# An antibody Fv against an Mrr domain protein

The starting design is an antibody Fv that finds no reliable modelled position on its target, a type IV restriction endonuclease Mrr domain-containing protein from Thermoprotei. Every structure here is a computed model, and every effect on binding is a prediction, not a measurement.

Target: MRLARIRYRQRLLRERYGIIGVVAGRYLEAGFHVRLMHPTRHGPVHILALKGDRKFVIEVAATRRVDDEVLIKLVDKAKSLGGEPVLILYGKSPRVSGDLANKLRELGVRLRIVRG

Starting design: VH: QVQLVESGGGVVRPGRSLRLSCAASGFTISTSNMNWVRQAPGKGLEWVAYIRVRINKTYYRDSVKGRFTISRDDSKNTLYLQMNSLRTEDTAVYYCARDLWSSSSSKNKDGDQEVWGLGTTVTVSS VL: DIVMTQSPLSLSVTPGEPASISCRSSQSVFPAEGIGFLDWYLQKPGHSPQLLIYLGSFRVSGVPDRFSGSGSGTEYTLKISRVEAEDVGVYYCMQAQQFPRTFGQGTKLEIK

Modelled complex:
Amino acid sequence: MRLARIRYRQRLLRERYGIIGVVAGRYLEAGFHVRLMHPTRHGPVHILALKGDRKFVIEVAATRRVDDEVLIKLVDKAKSLGGEPVLILYGKSPRVSGDLANKLRELGVRLRIVRG
Amino acid sequence: QVQLVESGGGVVRPGRSLRLSCAASGFTISTSNMNWVRQAPGKGLEWVAYIRVRINKTYYRDSVKGRFTISRDDSKNTLYLQMNSLRTEDTAVYYCARDLWSSSSSKNKDGDQEVWGLGTTVTVSS
Amino acid sequence: DIVMTQSPLSLSVTPGEPASISCRSSQSVFPAEGIGFLDWYLQKPGHSPQLLIYLGSFRVSGVPDRFSGSGSGTEYTLKISRVEAEDVGVYYCMQAQQFPRTFGQGTKLEIK
């Protein structure tokens, strides 16, 4: 019963939010409560994912070239929400450059790869 | 030209305090994430403390939490480690180190060059 | 804390021969394919540590190309294709995936 409800929500999220919805659906399947496009003073959070005392502030990107401004705003959003910043690279084969990986480590942003 | 110089080490009895300094030249410390790393005589490397400048957040190994404080003075371009309630197991050479990629400048490869000081020795003995 | 375990802890190598040092983490330090938040240092006798390899596999400018790093997940390897006398010292891996940052125990490299 609960699994069927999750799969239904996953389909609706994909239809409405595209790749952001696909990623949010993965978090739903993992037992997170998700909020999409959650407003902050620094702009909307793509996905706010909550489970127990864990709070993830998630940016989803389809390319490996992620602007510094996007990463800095992600850190600011996470700070304002008291959550952990996460960058998710979505796509068939998103490879991560050493430059991006260094910036993520510098900024304290957690990286995840989600294949589409 | 990029250099870190530690000072403030010495011989002290347990329970006393010391403040280590790490003077930076050739780069601006306020744009760099910085570490303190120590090495007891004949032992391996042990990470001690870190400051992440963008969010002004500090991190410590558990054995020094509450006793040591990492800080910086941007006007003096200097990093500090305040060490209170010193114990014999704190005896070590203390290094300050700049992270490889810590740069907010849009210019060159400063972030491609890690920097370590030569160390300052702290001896805690009765 | 993420525990870093190096193997071997001591290594004696004939000049010109290869050397291999492994580092295993108690948790993944692998944020992405081909990238690890794991660095390799060499501390030559009487000197401060120096960074050789960062992010698992990237060689610092000026480090000879006989040094290479590889690995993923919890398993990382530093290889020296032909050991030279100047390579003597203690090698450390360090994870920077989470705080506290942690070093391995060190691997002492000696020349036979």

H: and L: mark the binder's heavy and light chains, each numbered sequentially. Unprefixed residues belong to the target.

## The light loops and CDR-H3

We begin with L:p.Phe37Gln in CDR-L1 and L:p.Ala96Asp in CDR-L3, where no contacts can yet be assigned. Is this mutant expected to keep, gain or lose binding?

Result: Likely to lose binding. Its placement is also uncertain, so contacts cannot tell us why. The start remains our reference, the best design so far.

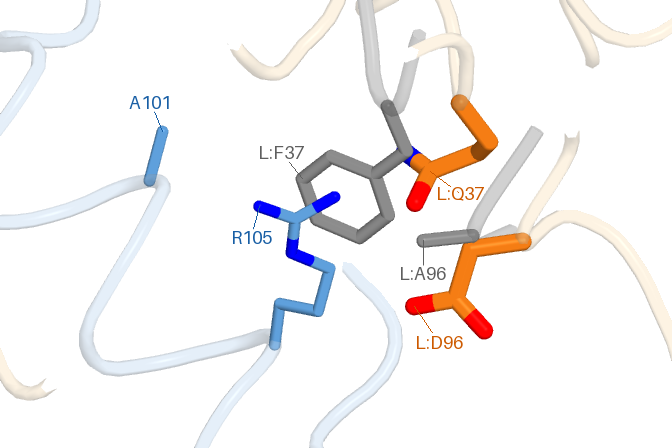
L:p.Ala96Asp and L:p.Phe37Gln near Ala101 and Arg105, with old side chains gray, new ones orange and target residues blue. Dashes in these pictures mark polar contacts in a single prediction; the text follows the consensus of the predictions, so the two can differ.

H:p.Trp101Val shrinks a CDR-H3 residue whose partners are likewise unknown. Does it make the binder less effective?

Result: No, it is predicted to be far more effective, and becomes the reference. The Fv now settles into place, although valine only grazes Asn102 and Glu106, too little to explain the gain.

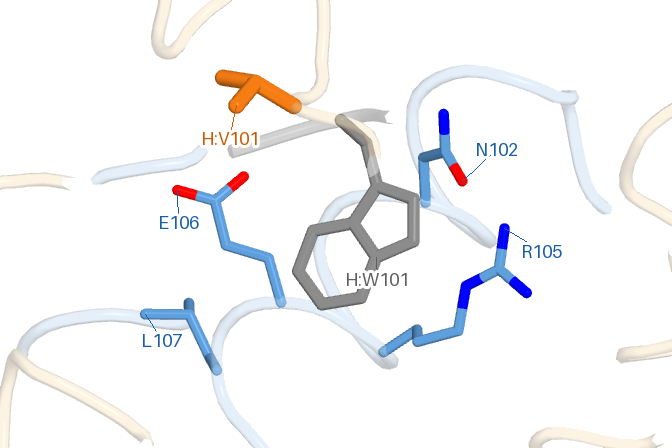
H:p.Trp101Val beside Asn102, Arg105, Glu106 and Leu107.

## CDR-H2 and CDR-L1

In CDR-H2, H:Arg54 forms a salt bridge with Asp76 and H:Ile55 rests against Lys79, while H:Val101 keeps its light contacts. Is combining H:p.Arg54Val, H:p.Ile55Gly and H:p.Val101Lys harmful or helpful to the complex?

Result: Harmful, by prediction. H:Val54 meets Val75, but glycine scarcely reaches Lys79 and lysine only brushes Glu106. Losing the bridge and the isoleucine's packing may both matter.

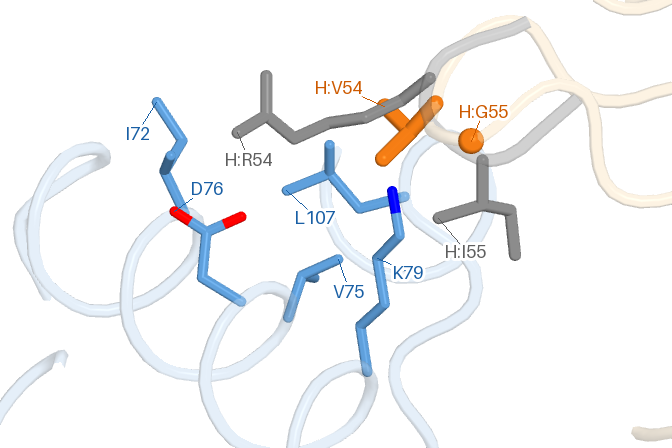
H:p.Arg54Val and H:p.Ile55Gly beside Val75, Asp76 and Lys79.

In CDR-L1, L:Pro31 lies against the strand residues Leu111 and Ile113, and L:Phe37 against the helix residues Ala101 and Arg105. Which label fits L:p.Pro31Tyr with L:p.Phe37Asn: beneficial, detrimental or neutral?

Result: Beneficial, by a large computed margin, and both changes join the reference. Tyrosine keeps the Leu111 contact and hydrogen-bonds to the backbone of Arg105 and Val109, while asparagine bonds to Arg105. CDR-H3 also gains bonds to Asp99 and Asn102. The pair probably satisfies polar groups that the old nonpolar side chains could not, though we cannot divide the credit.

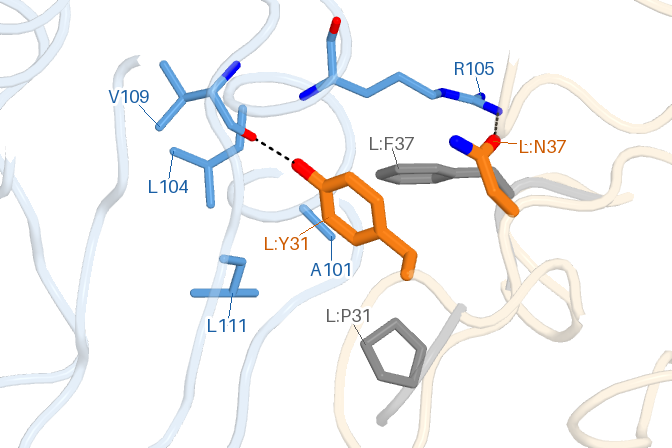
L:p.Pro31Tyr and L:p.Phe37Asn near Arg105, Val109 and Leu111, with the old binder superimposed on the new pose.

## CDR-H3 along the target helix

H:Ser102 hydrogen-bonds to Asn102 and the backbone of Asp99 and Lys103; L:Ala32 touches Leu111. Does H:p.Ser102Thr with L:p.Ala32Phe weaken or strengthen the grip?

Result: It weakens the predicted grip. Threonine bonds to the Asp99 side chain, and phenylalanine spreads over Val96, Leu111 and Ile113. However, H:Ser103 loses its bonds to Asp99 and L:Tyr31 leaves Leu111, suggesting that added bulk displaces useful neighbours.

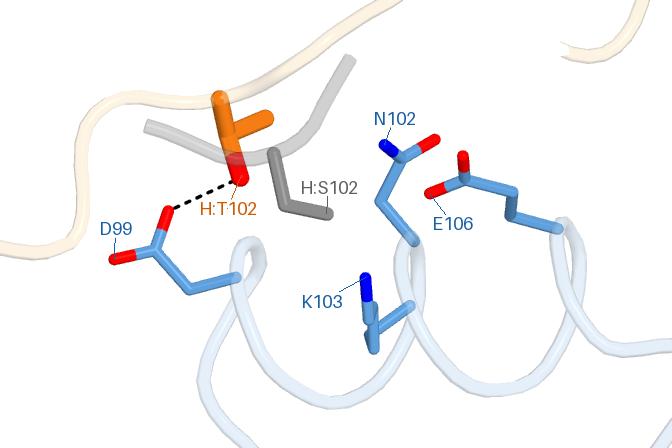
H:p.Ser102Thr beside Asp99, Asn102 and Lys103.

H:Arg52 bonds to the backbone of Arg105 and Glu106, H:Ser103 bonds to Asp99, and L:Phe58 in CDR-L2 covers Ser97 and Gly98. With H:p.Arg52Gln, H:p.Ser103Met and L:p.Phe58Val, should we expect binding to be kept, gained or lost?

Result: Likely a large loss. Glutamine bonds to the backbone of Glu106 and Leu107, and methionine lodges among Asp68, Ile72, Lys103, Glu106 and Leu107. Valine hardly reaches Gly98, and H:Leu100 loses its backbone bond to Asn102. The new packing apparently cannot repay the missing ring and rearranged hydrogen bonds.

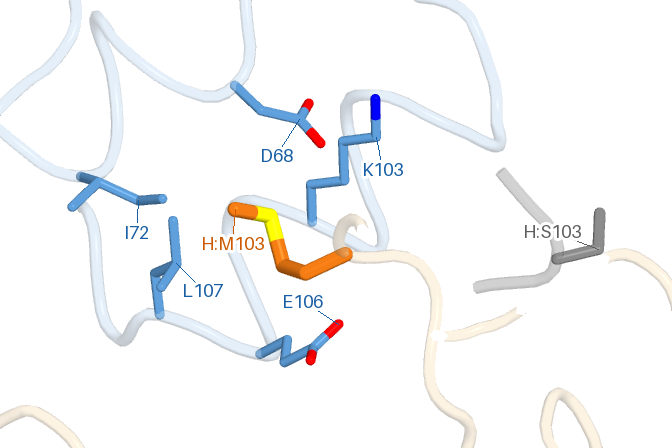
H:p.Ser103Met near Asp68, Ile72 and Lys103, with the old binder superimposed on the new pose.

H:Ser104 bonds to Asp99 and Lys103, L:Glu33 forms a salt bridge with Arg115, and L:Phe58 lies over Ser97 and Gly98. Do H:p.Ser104Arg, L:p.Glu33Thr and L:p.Phe58Val render the binder less effective?

Result: Yes, far less effective in the model. Arginine gains a bridge to Asp68, but threonine gives up Arg115 and merely skims Pro94, and valine has no lasting contact. Both mutants lacking L:Phe58 fare badly, which implicates the ring without isolating it.

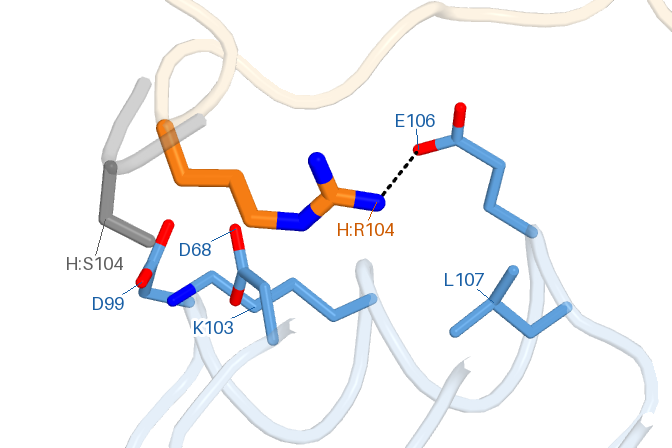
H:p.Ser104Arg beside Asp68, Asp99 and Lys103.

H:Asp99 and L:Phe30 have no consistent target partners, and H:Val101 only grazes Asn102 and Glu106. Are H:p.Asp99Ala, H:p.Val101Trp and L:p.Phe30Leu together harmful or helpful?

Result: Predicted helpful, and all three enter the reference. Tryptophan lies against Lys103, Glu106 and Leu107, alanine just reaches Glu106, and leucine stays off the target. H:Asn33 and H:Tyr50 gain bonds to Glu106, perhaps helped by removal of a nearby negative charge. Notice that removing this tryptophan helped earlier: its value seems to depend on the surrounding residues.

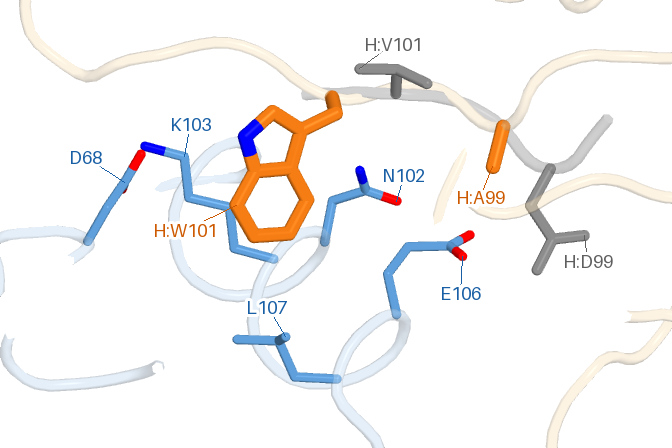
H:p.Val101Trp and H:p.Asp99Ala beside Lys103, Glu106 and Leu107.

## The CDR-H3 serines and the light-chain face

H:Ser102 now bonds to Asp99 and, through its own backbone, Lys103. L:Tyr31 contacts Leu104, Arg105 and Leu111 while bonding to target backbone. Would you call H:p.Ser102Lys with L:p.Tyr31Trp beneficial, detrimental or neutral?

Result: Neutral as computed, so the reference stands. Lysine forms a salt bridge with Asp99; tryptophan extends its packing to Ala101 but lacks tyrosine's hydrogen bonds. Gains and losses may cancel.

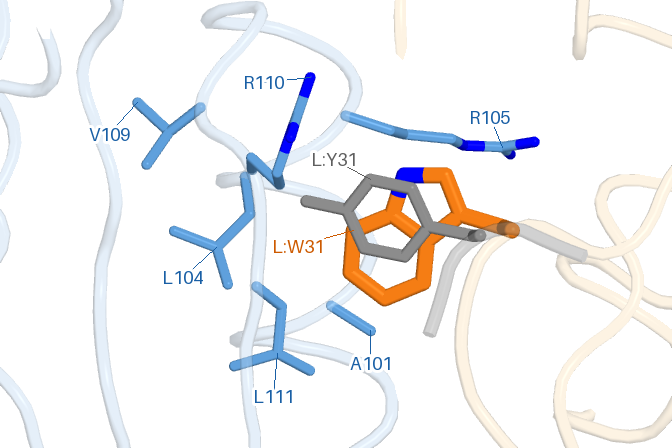
L:p.Tyr31Trp beside Ala101, Leu104, Arg105 and Leu111.

H:Ser103 now only brushes Asp68 and Lys103, while the framework residue L:Tyr54 rests on Gly98 and Asn102. Do H:p.Ser103Ala and L:p.Tyr54Met loosen or tighten the grip?

Result: Neither; the predicted grip is essentially unchanged, and we keep the reference. Alanine's backbone bonds to Asp99 and methionine covers tyrosine's patch, so neither hydroxyl appears essential.

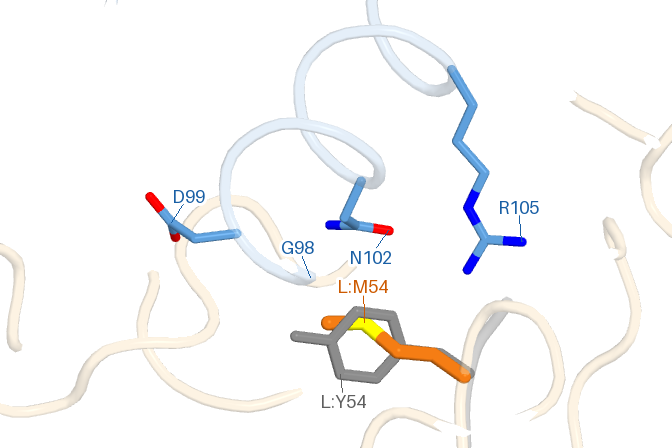
L:p.Tyr54Met beside Gly98 and Asn102.

Now take H:p.Ser102Arg alone, replacing the serine bonded to Asp99 and Lys103. Should this mutant keep, gain or lose binding?

Result: Likely to keep it, without displacing the reference. Arginine retains the backbone bond and forms a salt bridge with Asp99. The cost of immobilising and desolvating a long side chain may offset that attraction.

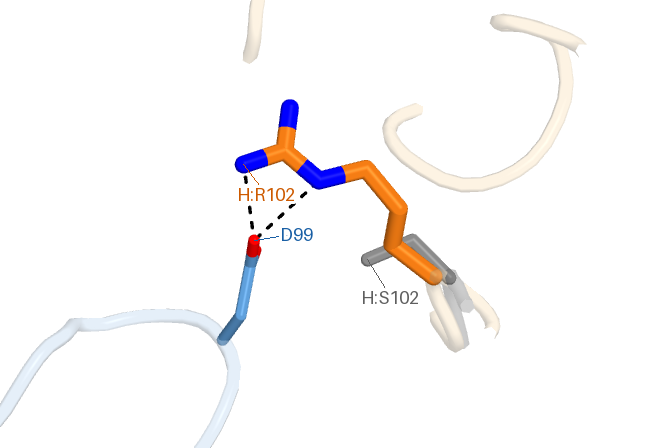
H:p.Ser102Arg beside Asp99.

In CDR-L2, L:Leu55 sits against Ala101, Asn102 and Arg105. Does L:p.Leu55Glu make the binder less effective?

Result: Yes, predicted binding is far weaker. Glutamate finds no stable partner, the Fv shifts, and H:Ser102 and L:Tyr31 lose hydrogen bonds. Despite the nearby arginine, this patch probably needs nonpolar packing and cannot accommodate a buried carboxylate.

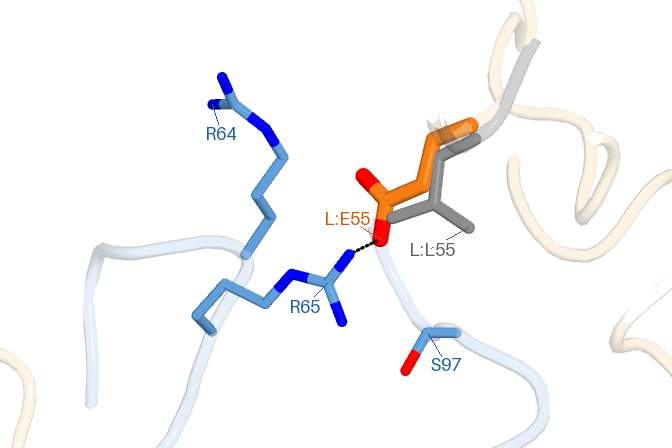
L:p.Leu55Glu with Arg64, Arg65 and Ser97, the old binder superimposed on the new pose.

Return to H:Ser102 and its bonds to Asp99 and Lys103. Is H:p.Ser102His harmful or helpful?

Result: Neither; it is computed to be roughly neutral, and serine stays. Histidine preserves both bonds and leans on Asp99, while H:Ser104 gains bonds to Asp68. This position seems tolerant while those two partners are retained.

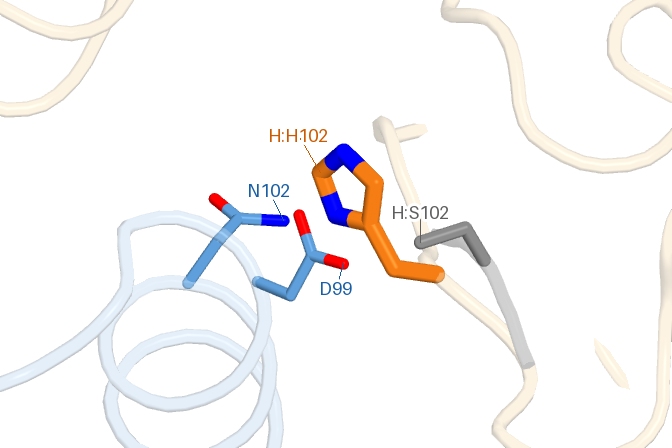
H:p.Ser102His beside Asp99 and Asn102.

## CDR-H2 and the base of CDR-H3

H:Arg54 now rests on Ile72, and H:Ala99 scarcely meets Glu106. Which label suits H:p.Arg54His with H:p.Ala99Phe: beneficial, detrimental or neutral?

Result: Neutral by prediction, and neither change is kept. Histidine still meets Ile72 and phenylalanine only skims Glu106, suggesting that neither alters its position's role.

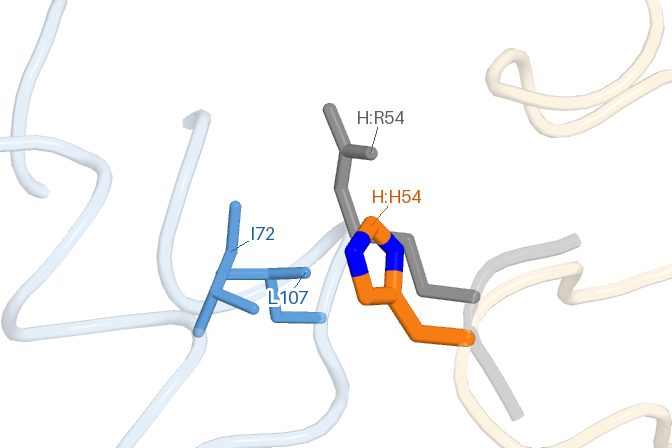
H:p.Arg54His beside Ile72 and Leu107.

## The whole interface

The best design carries H:p.Asp99Ala, L:p.Phe30Leu, L:p.Pro31Tyr and L:p.Phe37Asn, with H:Trp101 restored. It has a confidently modelled interface and is predicted to bind far better than the start.

Final design: VH: QVQLVESGGGVVRPGRSLRLSCAASGFTISTSNMNWVRQAPGKGLEWVAYIRVRINKTYYRDSVKGRFTISRDDSKNTLYLQMNSLRTEDTAVYYCARALWSSSSSKNKDGDQEVWGLGTTVTVSS VL: DIVMTQSPLSLSVTPGEPASISCRSSQSVLYAEGIGNLDWYLQKPGHSPQLLIYLGSFRVSGVPDRFSGSGSGTEYTLKISRVEAEDVGVYYCMQAQQFPRTFGQGTKLEIK

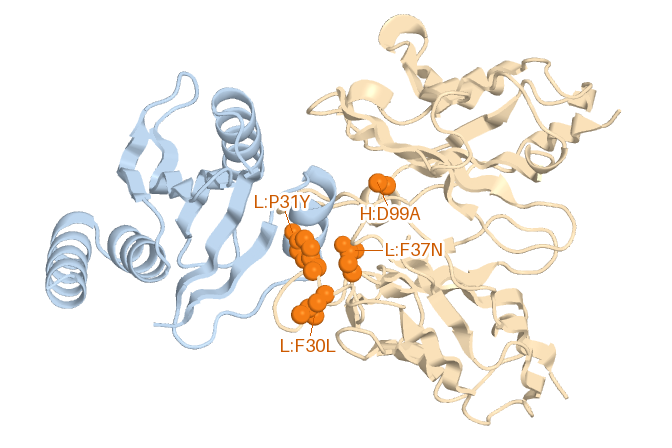
The final complex, with the target pale blue, the binder pale orange and side chains that differ from the start as orange spheres.

So what does this target want? The predictions favor holding the Gly98–Leu107 helix with both chains. Around Arg105 they favor an aromatic residue at L:31, polar L:Asn37, the salt bridge from L:Asp39 and nonpolar L:Leu55. Around Glu106 they favor hydrogen-bond donors at H:33, H:50 and H:52, with H:Trp101 accompanied by an uncharged H:99. H:102 accepts serine or a basic side chain facing Asp99.

The clearest thing to avoid is a negative charge at L:55. On the less direct evidence of combined changes, the predictions also favor keeping L:32 small, L:Phe58 over Ser97 and Gly98, L:Glu33 paired with Arg115, and H:Ile55 against Lys79.